Scientist: How does a binder grip a helical surface where leucines and phenylalanines, which favour burial, lie among charged and polar groups that need water or a partner? That is the problem at this site on an archaeal PaREP1/PaREP8 family protein from Pyrobaculum. Residues are given with their chain as we go.

The target sequence is: MNCLVELAAYRARYLYPKGVEPVDAYLLFREFYRQLGTPLRAVIEFKVRKIGKRPSDFLERPWLFLRYMEEALGSHNAELLVSLFADFAKKHGVPPNVATEALRSEEGWKKLAQLLRNNGAG

The starting design, a 91-residue minibinder, is: MIEMNEKQKTDAGELLMQGVNEMVEDALREGVDDLEKTINELEAIHSLMKELLDYAIKNGLSEKIIQSYKDFIVDLAEAIEELKKKLAEQQ

Predicted structure:
């Protein structure tokens, strides 16, 4: 059944369980991004497209987010958005430095993912 | 609704207004030869501004920011009506 295979591949790539605490980094970032609200997401995505990039890039690879925000919005607004993520992530036991580094580099992202895996298992 | 402190609220409100202003400027620039397209894009931005106003009220942005959004909505509605008049003159 092609539908079941396609659904399994989608879930392996873009898992979005409703009502589940964010026990992995992707769910945490996607919930953060959702909670920004439609107007702020619209402005972000407009500005990202203006620099010739795709919002899907950082949705699939959130460690690109800080660089995308700096390029699209400037350092002041990038700091705003990262501070909002850090505040959001703090509610889930993530130190601010771990949250910030998760949006800057793949290595930082992996540390966030490990930290959340340990917390969610606990 | 993401939680914001007062500095974050001010910064977010300014980012939003700057972004919407740029959306309008782009719509006018890109649509200089197509009034119907420009009108449609500005109407979409006008709808976004109503959502932005609601967002600003619910998130407790300053009265100065809220008033600037209200003023922008009025100004945008007037610009849309002016473009509709120009379109009617072409037809």
């Amino acid at each position: 059944m092609n539908c079941l295979v396609e659904l399994a591949a989608y879930r392996a790539r873009y898992l979005y369980p409703k009502g589940v605490e964010p026990v992995d980094a992707y769910l945490l970032f996607r919930e953060f991004y959702r909670q920004l609200g439609t107007p702020l997401r619209a402005v972000i995505e407009f500005k990202v497209r203006k620099i010739g990039k795709r919002p899907s890039d950082f949705l699939e690879r959130p460690w690109l987010f800080l660089r995308y925000m700096e390029e699209a919005l400037g350092s002041h607004n990038a700091e705003l958005l990262v501070s909002l993520f850090a505040d959001f992530a703090k509610k889930h036991g993530v130190p601010p430095n771990v949250a910030t580094e998760a949006l800057r580099s793949e290595e930082g992202w992996k540390k966030l993912a490990q930290l959340l895996r340990n917390n969610g298992a606990g | 609704m993401i939680e914001m402190n007062e500095k974050q609220k001010t910064d977010a409100g300014e980012l939003l207004m700057q972004g919407v202003n740029e959306m309008v400027e782009d719509a006018l620039r890109e649509g200089v030869d197509d009034l119907e397209k420009t009108i449609n894009e500005l109407e979409a931005i006008h709808s976004l501004m109503k959502e932005l106003l609601d967002y600003a009220i619910k998130n407790g942005l300053s009265e100065k920011i809220i008033q600037s959004y209200k003023d922008f909505i009025v100004d945008l509605a007037e610009a849309i009506e002016e473009l509709k008049k120009k379109l009617a003159e072409q037809q």

Colleague: Every structure and binding effect we discuss is inferred by computation, not measured. Each candidate changes one binder residue in the running best and is compared with it.

Scientist: Take Gly19→Met, in the binder's first helix. True or false: it would cost some predicted binding.

Colleague: True, and the starting design stays. Gly19 only grazes target Val43, Phe46 and Lys47. Methionine rests against Val43 and Phe46, but binder Leu15 loses target Leu73, and binder Met23 loses target Ala42 and Val43. The added bulk may keep its neighbours from settling.

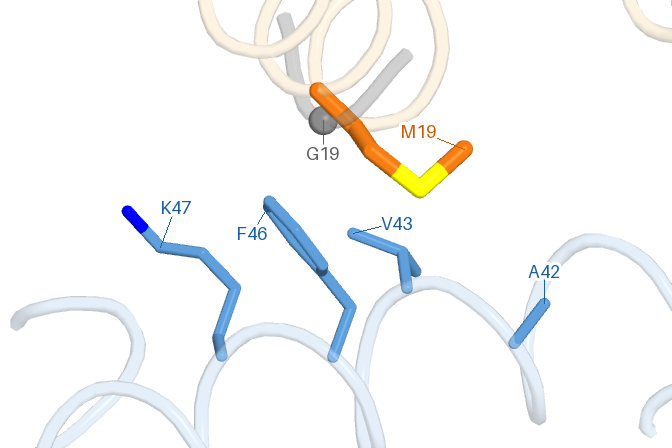
Gly19→Met, with the old residue in gray, the new in orange, and target Ala42, Val43, Phe46 and Lys47 in blue. Throughout, dashed lines are the polar contacts of just the one model drawn; the text goes by what most predictions agree on, which may be fewer bonds.

Scientist: Is complex formation favoured or disfavoured by Asp11→Gln, in the same helix?

Colleague: Neither, in the prediction, so aspartate stays. Asp11 hydrogen-bonds to target His76 and lies against Leu80. Glutamine keeps both and adds hydrogen bonds to target Asn77 and the His76 backbone. Extra bonds need not pay, perhaps because polar groups must give up water to form them.

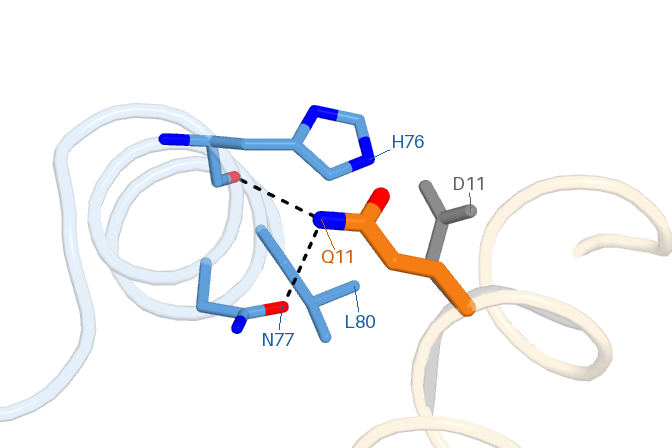
Asp11→Gln beside target His76, Asn77 and Leu80.

Scientist: Does the Glu14→Gly variant lose affinity?

Colleague: No, it gains predicted affinity and becomes the running best. Neither residue makes a lasting target contact from this first-helix position. The second helix's contacts shift, though: binder Glu41 meets target Ala42, and binder Ala44 meets Thr38 and Pro39. Meanwhile binder Leu48 loses Ala42, Leu52 loses Pro39, and Glu22 no longer lies against target Lys50. The benefit seems indirect, and its cause is unclear.

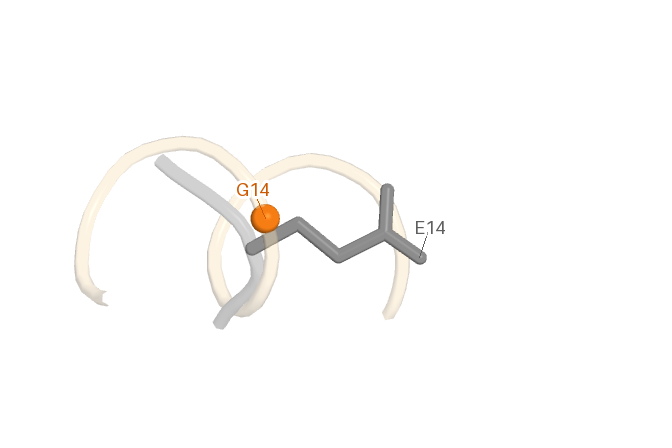
Glu14→Gly, with no target residue near enough to draw.

Scientist: True or false: Asp11→Glu would weaken the modelled binding.

Colleague: True, so it is dropped. Glutamate keeps the hydrogen bond to target His76 and the contact with Leu80. Contacts appear elsewhere, including a hydrogen bond from binder Gln18 to target Lys47, but those just gained by binder Glu41 and Ala44 vanish. Glutamine is equally long and was tolerated, albeit before Glu14→Gly, so length alone is an unlikely cause. The longer side chain may place its charge less well.

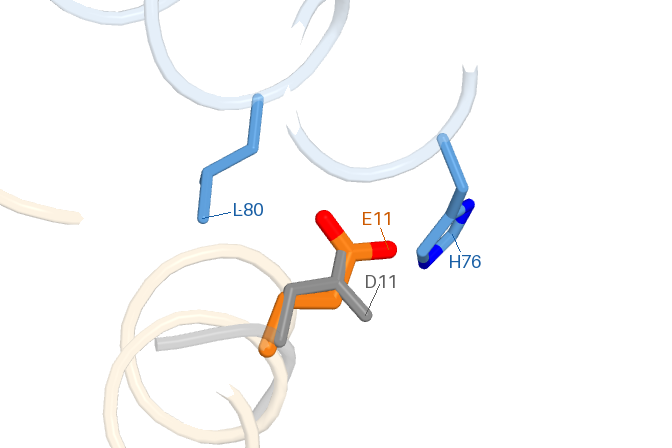
Asp11→Glu beside target His76 and Leu80.

Scientist: Does Gln8→Leu, early in the first helix, favour or disfavour the complex?

Colleague: It is predicted to disfavour it strongly, and glutamine stays. Gln8 lies against target Leu80 and Leu84 while hydrogen-bonding to Ser83 and Asp87. Leucine has no polar tip and retains only Leu84. Binder Ile2 also loses target Phe32 and Gln35, including its backbone hydrogen bond. Glutamine probably suits this mixed patch by serving both its oily and polar parts, steadying the nearby loop too.

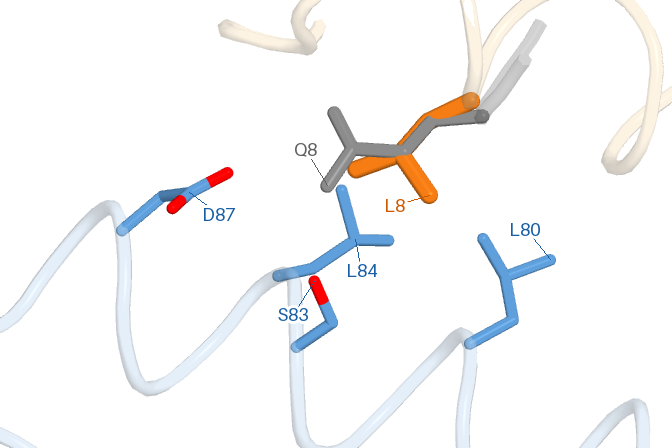
Gln8→Leu among target Leu80, Ser83, Leu84 and Asp87.

Scientist: Does the binder lose affinity with Val20→Gly?

Colleague: No, predicted affinity rises, and this is the new running best, with Gly14 carried along. Valine and glycine both merely brush target Val43 from the first helix. The only new feature brings binder Lys37 near target Arg49, and like charges should repel. The contacts do not explain this gain.

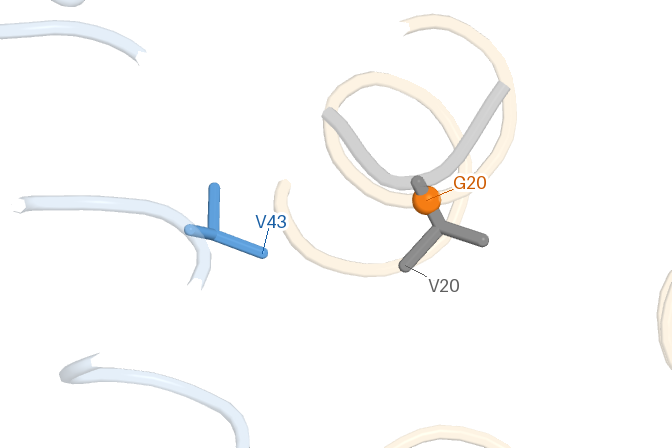
Val20→Gly near target Val43.

Scientist: True or false: Glu41→Val, in the second helix, would cost binding.

Colleague: False; predicted binding is retained, and the running best is unchanged. Either side chain touches target Ala42, so that contact apparently needs no charge. The binder's Lys37 moves away from target Arg49, while its Ala44 loses Thr38 and Pro39, changes that might offset each other.

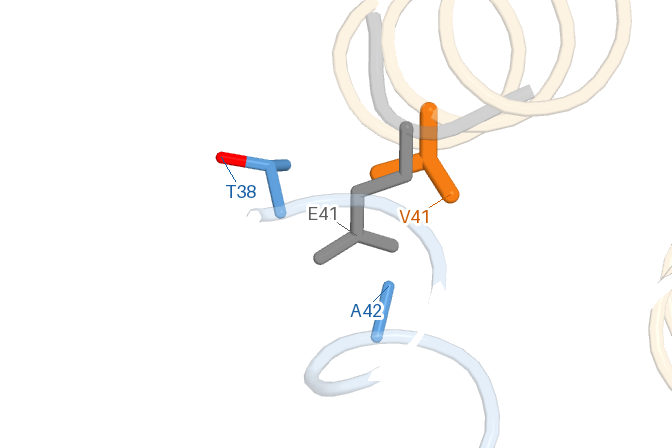
Glu41→Val beside target Thr38 and Ala42.

Scientist: Is complex formation helped or hindered by Leu48→Lys, further along that helix?

Colleague: Neither, as modelled, and leucine stays. Lysine rests against target Pro39 as leucine does, plausibly using the hydrocarbon stretch of its side chain. New contacts from binder Ile2 to target Phe88 and binder Leu15 to target Leu40 bring no clear benefit.

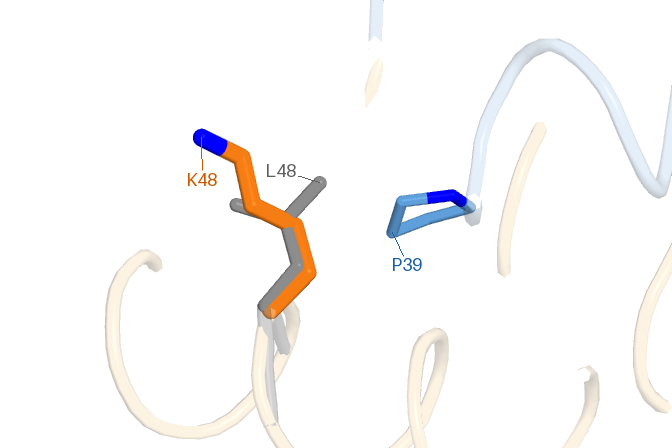
Leu48→Lys beside target Pro39.

Scientist: Does the Leu15→Gly variant lose affinity?

Colleague: Yes, the predicted loss is large, and the substitution is discarded. From the middle of the first helix, Leu15 nestles against target Val43, Leu73 and Asn77. With glycine, no reliable bound arrangement emerges, so there are no new contacts to describe. Removing the side chain probably leaves a largely hydrophobic hollow empty and may loosen the helix.

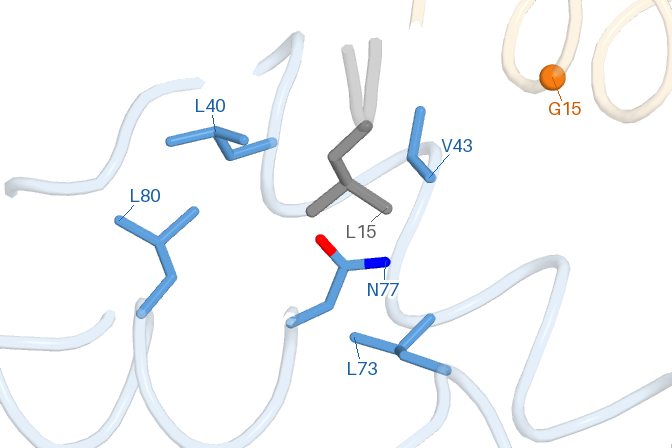
Leu15→Gly, overlaid on the earlier design's pose, with target Leu40, Val43, Leu73, Asn77 and Leu80.

Scientist: True or false: Leu15→Met would give up some binding.

Colleague: False; computed binding holds about level, so leucine remains. Methionine keeps leucine's partners and also reaches target Leu40, Ile44 and Leu81. Together with the glycine result, this suggests the hollow needs a sizeable hydrophobic side chain, while reaching further adds little.

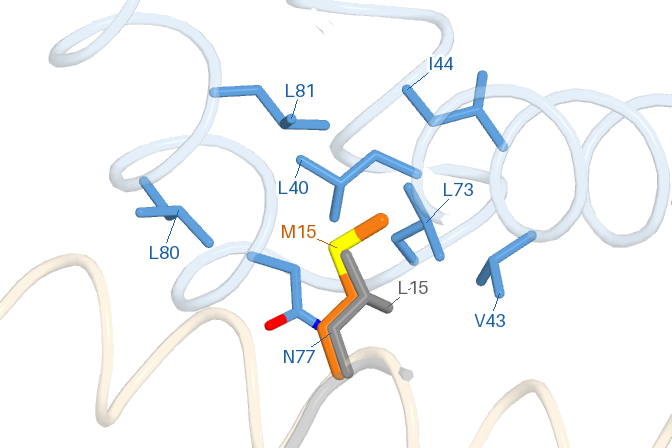
Leu15→Met among target Leu40, Val43, Ile44, Leu73, Asn77, Leu80 and Leu81.

Scientist: Is the complex favoured or disfavoured by Ile2→Val, in the binder's opening loop?

Colleague: Neither, by prediction, and isoleucine stays. Both touch target Phe32, Gln35, Leu36 and Leu84, and both make a backbone-to-backbone hydrogen bond with Gln35. Valine is branched in the same way and only one carbon smaller, which seems sufficient here.

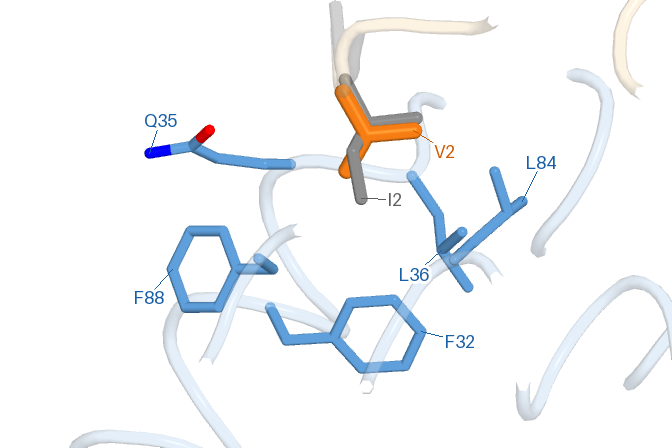
Ile2→Val among target Phe32, Gln35, Leu36, Leu84 and Phe88.

Scientist: Does Asp26→Ala, late in the first helix, lower affinity?

Colleague: No, predicted affinity is preserved, with no change to the running best. Asp26 touches target Phe46 and forms a salt bridge with Lys50. Alanine keeps only Phe46, and binder Glu22 stops lying against target Lys47. The bridge may be worth little because water competes for both charges.

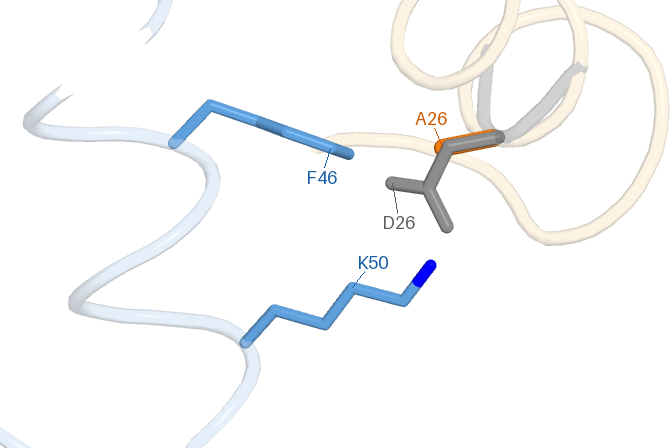
Asp26→Ala beside target Phe46 and Lys50.

Scientist: True or false: Leu48→Gly would cost the binder some binding.

Colleague: False; modelled binding is about the same, and leucine is kept. Glycine scarcely reaches target Pro39, while binder Leu15 picks up target Leu40. Leucine's contact with the proline therefore looks dispensable.

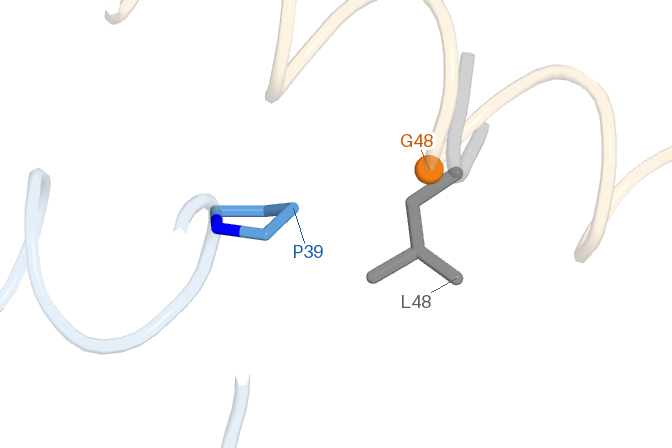
Leu48→Gly near target Pro39.

Scientist: Does Leu48→Tyr favour or disfavour complex formation?

Colleague: Neither, in the prediction, so it is not adopted. Tyrosine takes leucine's place against target Pro39, while binder Met1 meets target Gly37 and binder Ile2 meets Phe88. Aromatic rings often pair well with proline, but lysine, glycine and tyrosine all fare alike here, suggesting a permissive edge of the interface.

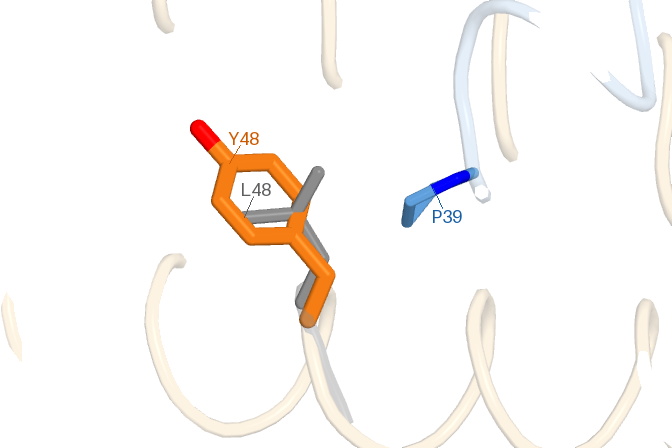
Leu48→Tyr beside target Pro39.

Scientist: Does the Met23→Ala variant lose affinity?

Colleague: No, it is expected to bind about as well, and methionine stays. From the first helix, Met23 spans target Ala42, Val43 and Phe46, whereas alanine touches only Phe46. The lost contacts apparently contribute little, perhaps because pinning down a flexible methionine has its own cost.

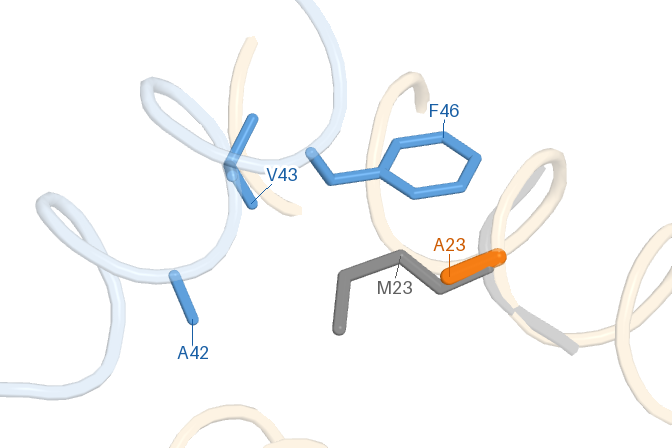
Met23→Ala beside target Ala42, Val43 and Phe46.

Scientist: True or false: Leu16→Val, also in the first helix, would sacrifice binding.

Colleague: False; predicted binding is retained, and the running best stands. Leucine and valine both sit against target Pro39 and Leu40, so the shorter hydrophobic side chain seems to cover this patch adequately.

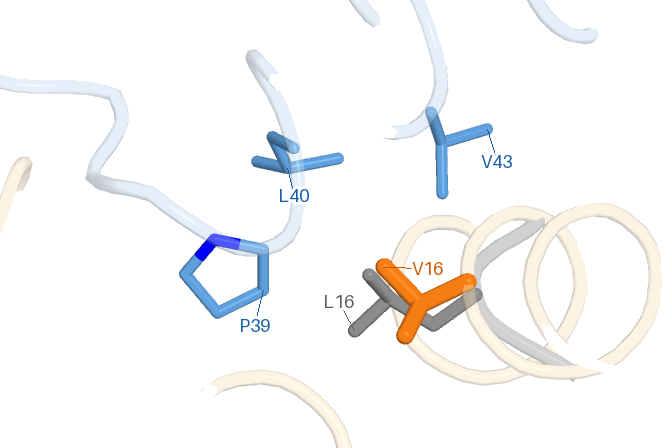
Leu16→Val beside target Pro39, Leu40 and Val43.

Scientist: Is the complex favoured or disfavoured by Glu3→Gln, in the opening loop?

Colleague: Neither, as computed, so glutamate stays. Glu3 forms a salt bridge with target Lys91, while neutral glutamine only skims Lys91 and Leu84. As with Asp26, the charge pair appears expendable.

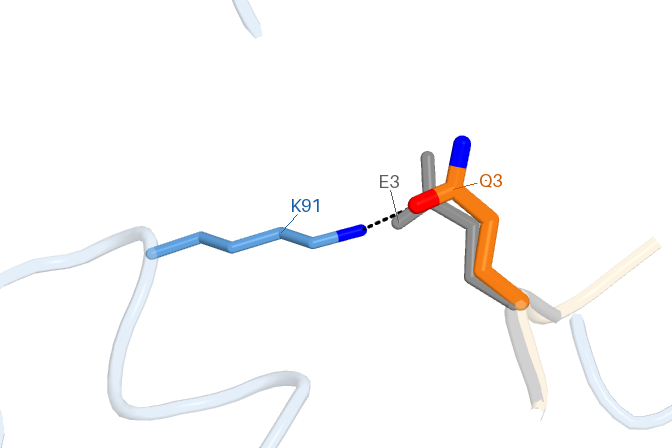
Glu3→Gln near target Lys91.

Scientist: Which design comes out best overall?

Colleague: The one carrying Glu14→Gly + Val20→Gly. It is predicted to bind far better than the starting design, with a confidently modelled interface.

Its sequence is: MIEMNEKQKTDAGGLLMQGGNEMVEDALREGVDDLEKTINELEAIHSLMKELLDYAIKNGLSEKIIQSYKDFIVDLAEAIEELKKKLAEQQ

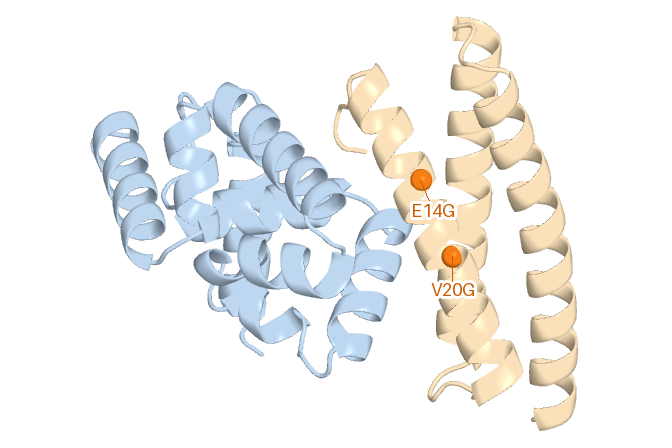
The final complex, with the target pale blue, the binder pale orange and the positions changed by Glu14→Gly + Val20→Gly as orange spheres.

Scientist: So what does this target want from a binder?

Colleague: The predictions point chiefly to two positions in the binder's first helix. They favour leucine or methionine at 15, against target Val43, Leu73 and Asn77, and glutamine at 8, lying along target Leu80 and Leu84 while bonding to Ser83 and Asp87. Around these, isoleucine or valine serves at binder position 2, aspartate or glutamine at 11, and leucine or valine at 16.

Binder positions 23, 41 and 48 tolerate the substitutions tried, and the salt bridges from 3 and 26 can each be given up singly. Glycine is favoured at 14 and 20, but its benefit is unexplained and it usually destabilises helices, so that is no general recipe. The predictions argue against methionine at 19 and glutamate at 11, and most strongly against replacing the polar tip at 8 with leucine or stripping the side chain from 15.